Interviewer: The target is an archaeal DUF3303 domain-containing protein, with this sequence: MRIYVYDVKAEHSSNPRRVKFFKELFGYAYKWKNKEGKTLKGQKLGLVDFYGCDRAGDSAILVQDEHAEVFNAFFKKYKDIVKCRVFVVVEEENI

The starting design is a 65-residue minibinder: NLEERAKEVIRQAGSDPREQIRVLQAEIDELRRQRDDDNAGEVDNIIDVLQWQKDLPETILAERQ

Predicted structure:
């Protein structure tokens, strides 16, 4: 298992790609109307939903090792606005 | 329902980028066949997500060449 600890670079806090980064990683709720005009709700899935990731904190996610290549590619896509450190988790202890 | 099916599709593909692309494209194609006036909004949103999810394994394969 790996922990990805990320942070949006301060100089990019207003960059429109910041919102896109969070939407792609975590998904977002949306609404749509069927042909009868009834409002329906849905969830647009993010990477963490597809790959079953846990959150380890506000800016930290736990990724299974078999999914690391996908997440590495994702954070590389956003490396201009997001800094990320990746740690291989040897053991998790509850204190 | 369609969202849970999409999650199952990627779970079945495992970690192989080629299989991920194949399975995601197959689900997109099936959703296009099932699209109608009653489900168009949900189907279109799920297709958008699947297209985006397919871009990452495609990028991984392109970098390996």
């Amino acid at each position: 298992m790996r922990i990805y600890v990320y942070d949006v670079k301060a100089e990019h806090s207003s960059n429109p790609r910041r919102v896109k980064f969070f939407k792609e990683l975590f998904g977002y709720a949306y609404k749509w109307k069927n042909k009868e005009g009834k409002t329906l709700k849905g969830q647009k899935l993010g990477l963490v939903d597809f790959y079953g990731c846990d959150r380890a904190g506000d800016s930290a996610i736990l990724v299974q090792d078999e999914h690391a290549e996908v997440f590495n590619a994702f954070f590389k896509k956003y490396k201009d606005i997001v800094k990320c450190r990746v740690f291989v988790v040897v053991e998790e202890e509850n204190i | 329902n369609l969202e849970e099916r999409a999650k199952e599709v990627i779970r079945q593909a495992g970690s192989d980028p080629r299989e991920q692309i194949r399975v995601l494209q197959a689900e997109i194609d099936e959703l296009r066949r099932q699209r109608d006036d009653d489900n168009a909004g949900e189907v279109d949103n799920i297709i958008d997500v699947l297209q985006w999810q397919k871009d990452l394994p495609e990028t991984i394969l392109a970098e390996r060449q």

How does it sit on the target?

Designer: It has three helices, but the predictions cannot settle where it docks. Every structure and binding effect discussed here is computed, not measured.

Interviewer: The first trial edits the binder's third helix with E42D. What happens?

Designer: Without a reliable pose, E42 has no assignable partner. The variant ranks about the same. Shortening the acidic side chain leaves the placement unresolved, and the start remains the running best.

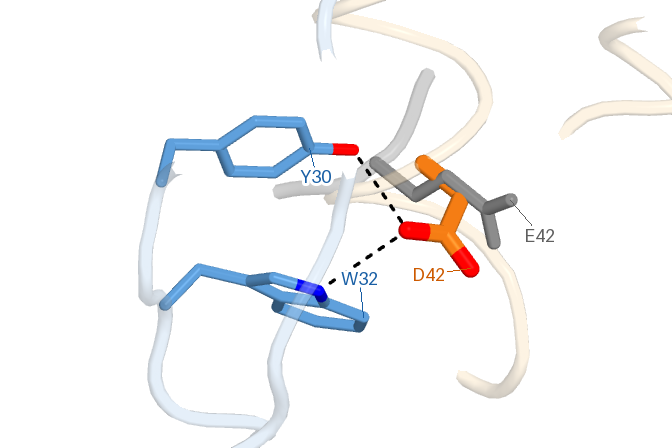
E42D is shown with target Y30 and W32, with the old side chain gray, the new one orange and target residues blue. The close-ups each come from a single predicted structure, whose polar contacts are dashed; the text goes by what most predictions agree on, which may be fewer bonds.

Interviewer: What about R64E, near the end of that helix?

Designer: R64 has no dependable contacts either. Reversing its charge ranks worse and is dropped. The pose stays uncertain, so contacts cannot explain why.

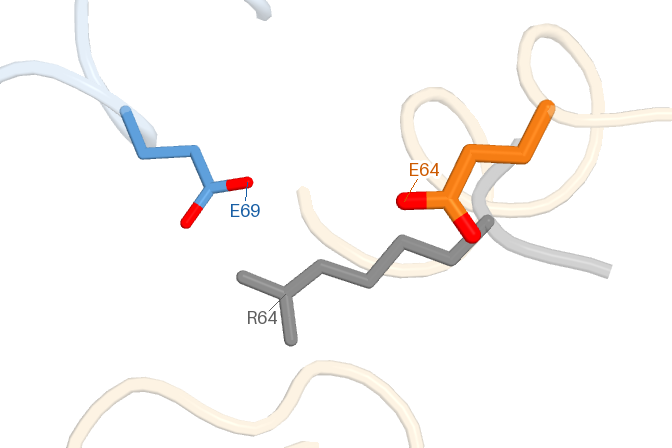
R64E is shown with target E69.

Interviewer: And E3D/I10L/S15L/L56M?

Designer: These span the first helix, the following loop and the third helix, all without established partners. Predicted binding is weaker, so the start stays. Docking remains unclear, and no single edit can be blamed.

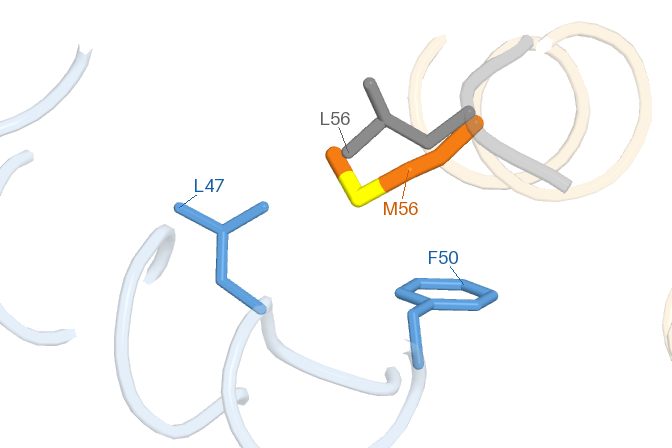
L56M is shown with target L47 and F50, with the old binder laid onto the new pose.

Interviewer: How does G41P/N45H/V49S/Q53I fare?

Designer: The old residues lie along the third helix, again with no defined contacts. This ranks better and becomes the running best. A credible pose appears: binder P41 rests against target W32, and binder H45 against target Y30. Binder S49 hydrogen-bonds to the target's L45 backbone and touches its F50, while binder I53 meets target L47, F50 and Y51. Covering this largely aromatic surface probably helps, though the edits share the credit.

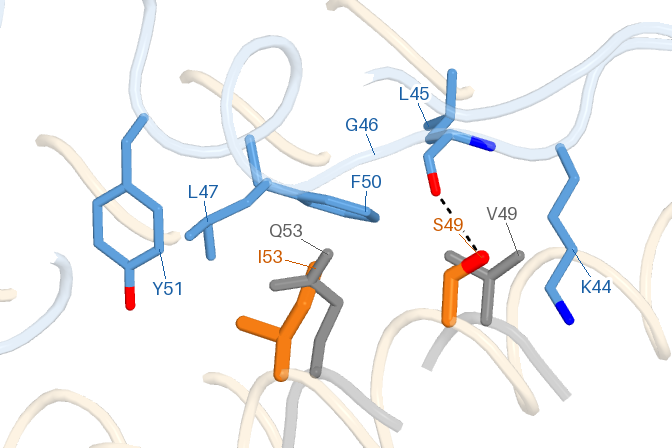
Q53I and V49S are shown with target K44, L45, G46, L47, F50 and Y51.

Interviewer: What does E3N/E42L do?

Designer: Binder E3 lies against target L45, close to the like charge of target D49, and binder E42 only grazes target Y30. The pair is predicted to strengthen binding and is kept. Binder N3 retains the L45 contact and hydrogen-bonds to the target's Q43 backbone, while binder L42 still just brushes Y30. Elsewhere, binder D38 gains a salt bridge to target K35, and binder I60 loses target A73. Less repulsion and the new polar contacts may explain the gain, but neither edit is isolated.

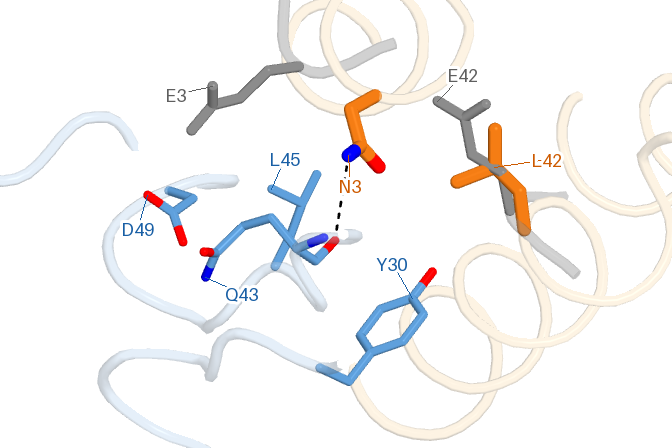
E3N/E42L is shown with target Y30, Q43, L45 and D49.

Interviewer: What comes of L50K?

Designer: Binder L50, in the third helix, sits against target F50. The variant ranks far worse and is discarded. It no longer docks reliably, plausibly because a charged lysine is costly where a hydrophobic side chain was packing.

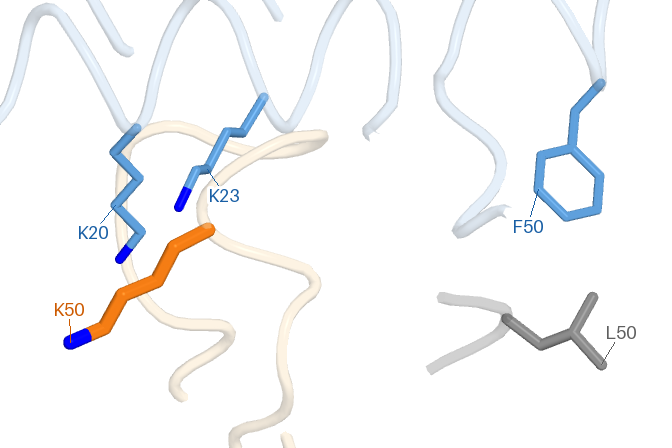
L50K is shown with target K20, K23 and F50, with the variant laid onto the earlier design's pose.

Interviewer: And W52I, on the same helix?

Designer: Binder W52 contacts target E24 and L47. Predicted binding is far stronger, making this the running best. Isoleucine keeps only E24. Binder H45 gains target Y28, while binder I53 loses target L47. Removing the bulky ring may let the helix seat better, although the contacts alone hardly explain so large a gain.

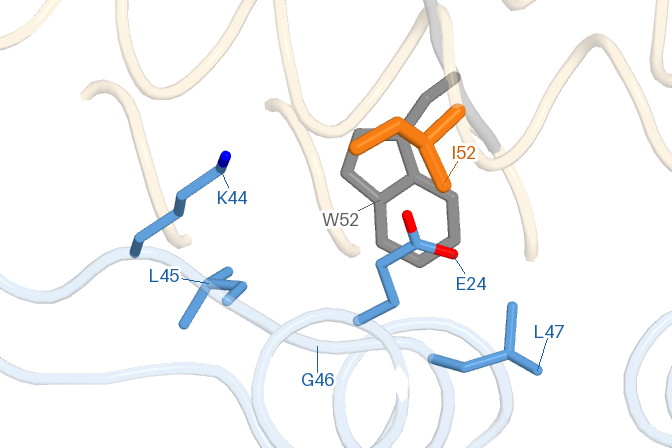
W52I is shown with target E24, K44, L45, G46 and L47.

Interviewer: How about N3S/K7I/L42W/E63D?

Designer: Binder N3 holds the target's Q43 backbone and L45, and binder K7 lies across target L45 and F50. Binder L42 skims target Y30, and binder E63 forms a salt bridge with target K76. The set is predicted to be severely damaging and is dropped. On the binder, S3 loses the hydrogen bond and most contact with target L45, and I7 keeps only target F50. Binder W42 reaches target W32, and binder D63 preserves the bridge. A looser hold around target L45 is a possible cause, but these effects cannot be separated.

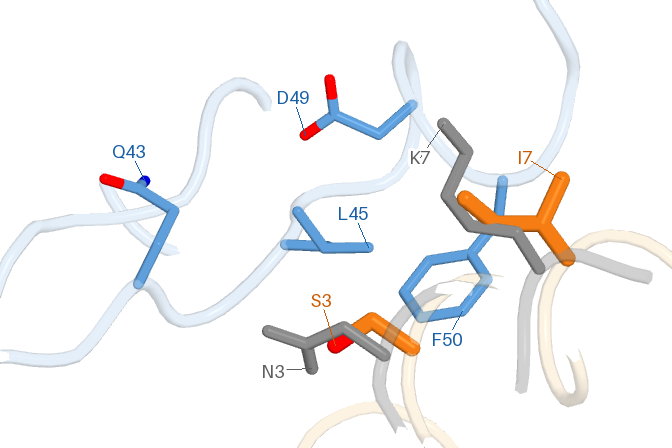
K7I and N3S are shown with target Q43, L45, D49 and F50.

Interviewer: What happens with D37S, in the loop before the third helix?

Designer: Binder D37 makes a salt bridge with target K35. The ranking hardly moves, and the running best stays. Serine has no consistent target contact, suggesting that this bridge is dispensable, perhaps because binder D38 can also pair with that lysine.

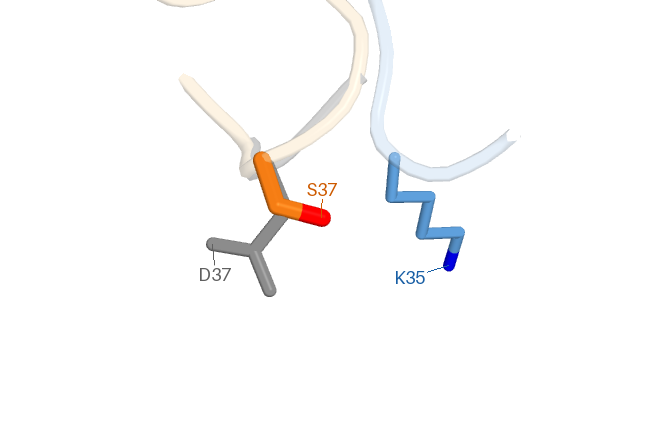
D37S is shown with target K35.

Interviewer: R64E comes up again, now on the running best. What follows?

Designer: Here binder R64 forms a salt bridge with target E69. The edit is predicted to be tolerated, with no clear gain, and is not kept. It puts like charges close together, so the contacts do not explain the tolerance. A flexible helix end might accommodate that.

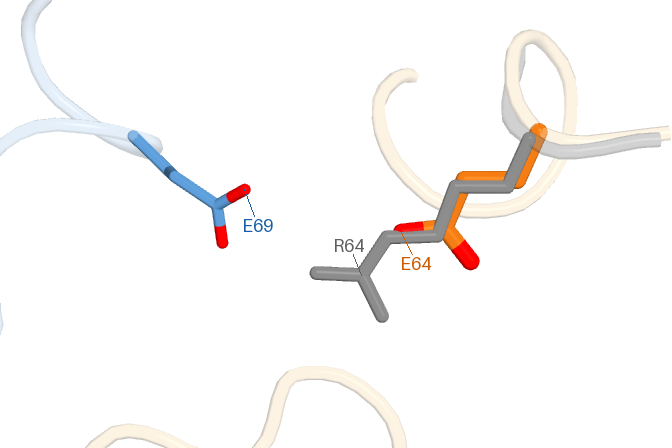
R64E is shown with target E69.

Interviewer: And L56M by itself?

Designer: Binder L56 nestles among target L47, V70, A73 and F74. Methionine ranks worse, so leucine stays. The new side chain loses target L47 while keeping the others, which suggests that branched leucine fits this hydrophobic patch better.

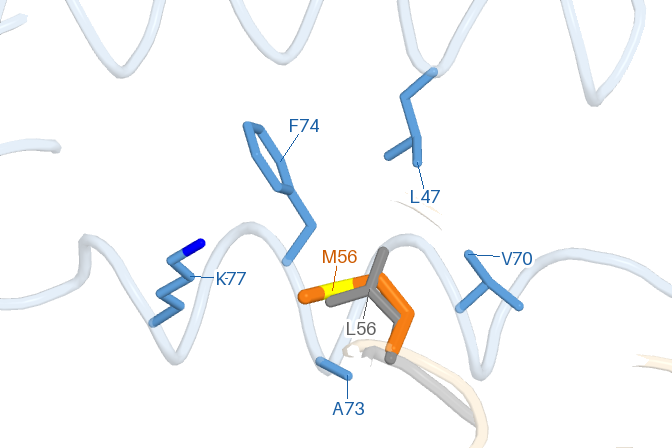
L56M is shown with target L47, V70, A73, F74 and K77.

Interviewer: What does K7S/E63L do?

Designer: Binder K7 covers target L45 and F50, and binder E63 pairs with target K76. The edits are predicted to weaken binding greatly and are discarded. Serine only grazes target L45, D49 and F50, and leucine finds no lasting partner. Binder A6 and H45 lose target F50 and Y28 respectively, though binder I53 regains target L47. Lysine's long hydrocarbon stem probably supplies useful packing, but the lost salt bridge may matter too.

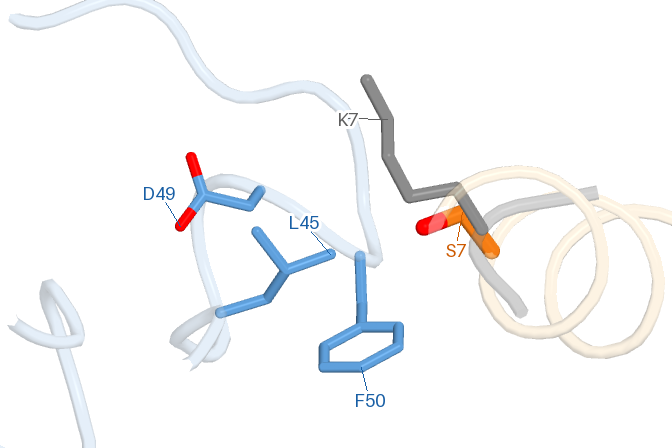
K7S is shown with target L45, D49 and F50.

Interviewer: How does Q20I/D48Q compare?

Designer: Binder Q20, in the second helix, scarcely reaches target Y51 and V70. Binder D48, in the third, lies against target K44 and forms a salt bridge with it. Predicted binding is about the same, so neither edit is carried forward. Binder I20 remains marginal, while binder Q48 keeps the packing and hydrogen-bonds to the lysine, perhaps standing in for the bridge. Binder L56 and I60 lose target L47 and V70 respectively, without an evident net cost, so losing L47 may not fully explain L56M.

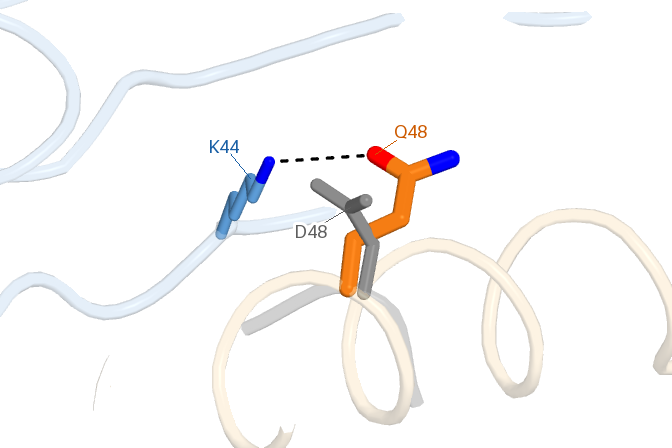
D48Q is shown with target K44.

Interviewer: What about I10V, in the first helix?

Designer: Binder I10 leans on target F50 and Y51. The edit is predicted to be advantageous and joins the running best. Valine touches the same rings, so the contacts offer no explanation, though a smaller side chain might fit more comfortably.

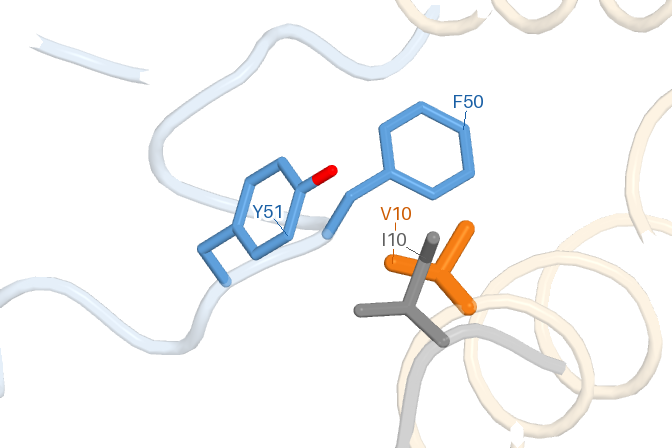
I10V is shown with target F50 and Y51.

Interviewer: And S15T?

Designer: Binder S15 touches target E66 from a loop. The variant ranks level with the running best and is not adopted. Threonine keeps that contact, and its extra methyl group seems to add little.

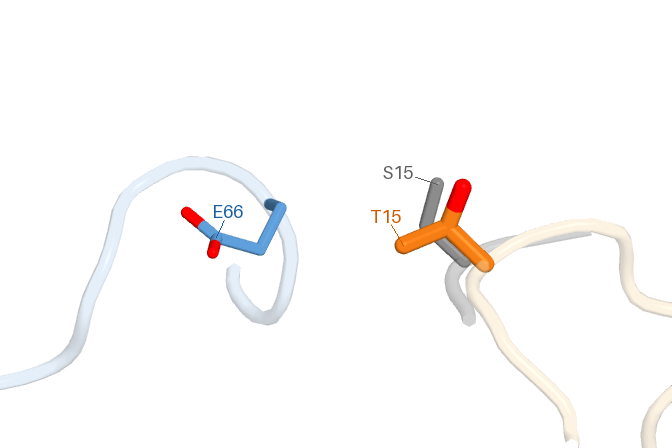
S15T is shown with target E66.

Interviewer: What is the result of D48K?

Designer: Binder D48 has its packing and salt bridge with target K44. Predicted binding is weaker, so aspartate stays. The new lysine makes only glancing contact with K44, probably because like charges repel. That fits the tolerance of neutral glutamine here, alongside Q20I.

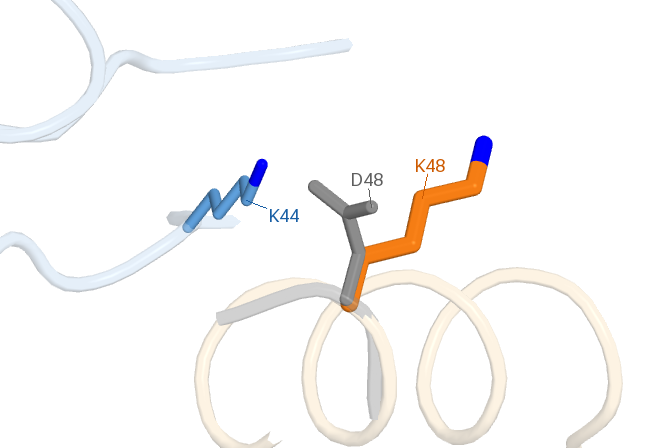
D48K is shown with target K44.

Interviewer: Which design is best overall?

Designer: The one carrying E3N/I10V/G41P/E42L/N45H/V49S/W52I/Q53I. It ranks far better than the start and has a confidently predicted interface.

Its sequence is: NLNERAKEVVRQAGSDPREQIRVLQAEIDELRRQRDDDNAPLVDHIIDSLQIIKDLPETILAERQ

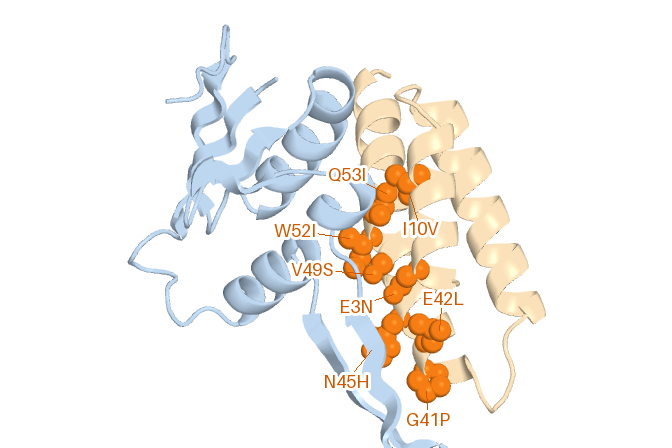
The final complex is shown with the target pale blue, the binder pale orange and side chains that differ from the start as orange spheres.

Interviewer: What does this target want from a binder?

Designer: The predictions favor hydrophobic cover over target F50 and Y51, supplied by binder A6, V10, L50 and I53, with the long side chain of binder K7 spanning target L45 and F50. Binder L56 and I60 extend that cover around target V70 and A73. Bigger is not always better: valine outranks isoleucine at binder position 10, and isoleucine far outranks tryptophan at 52.

They also favor designs with binder P41 and H45 against the target's aromatic strand residues, and binder N3 and S49 hydrogen-bonding to its backbone, though all these arrive in combined edits. Binder position 48 suits an acid, or perhaps a neutral hydrogen-bonding side chain, facing target K44. An acid at binder 63 may help, while the salt bridges from binder 37 and 64 look individually dispensable in the docked design.

On the binder, the predictions argue against lysine at 48 or 50, methionine at 56 and, less certainly, shorter side chains at 7.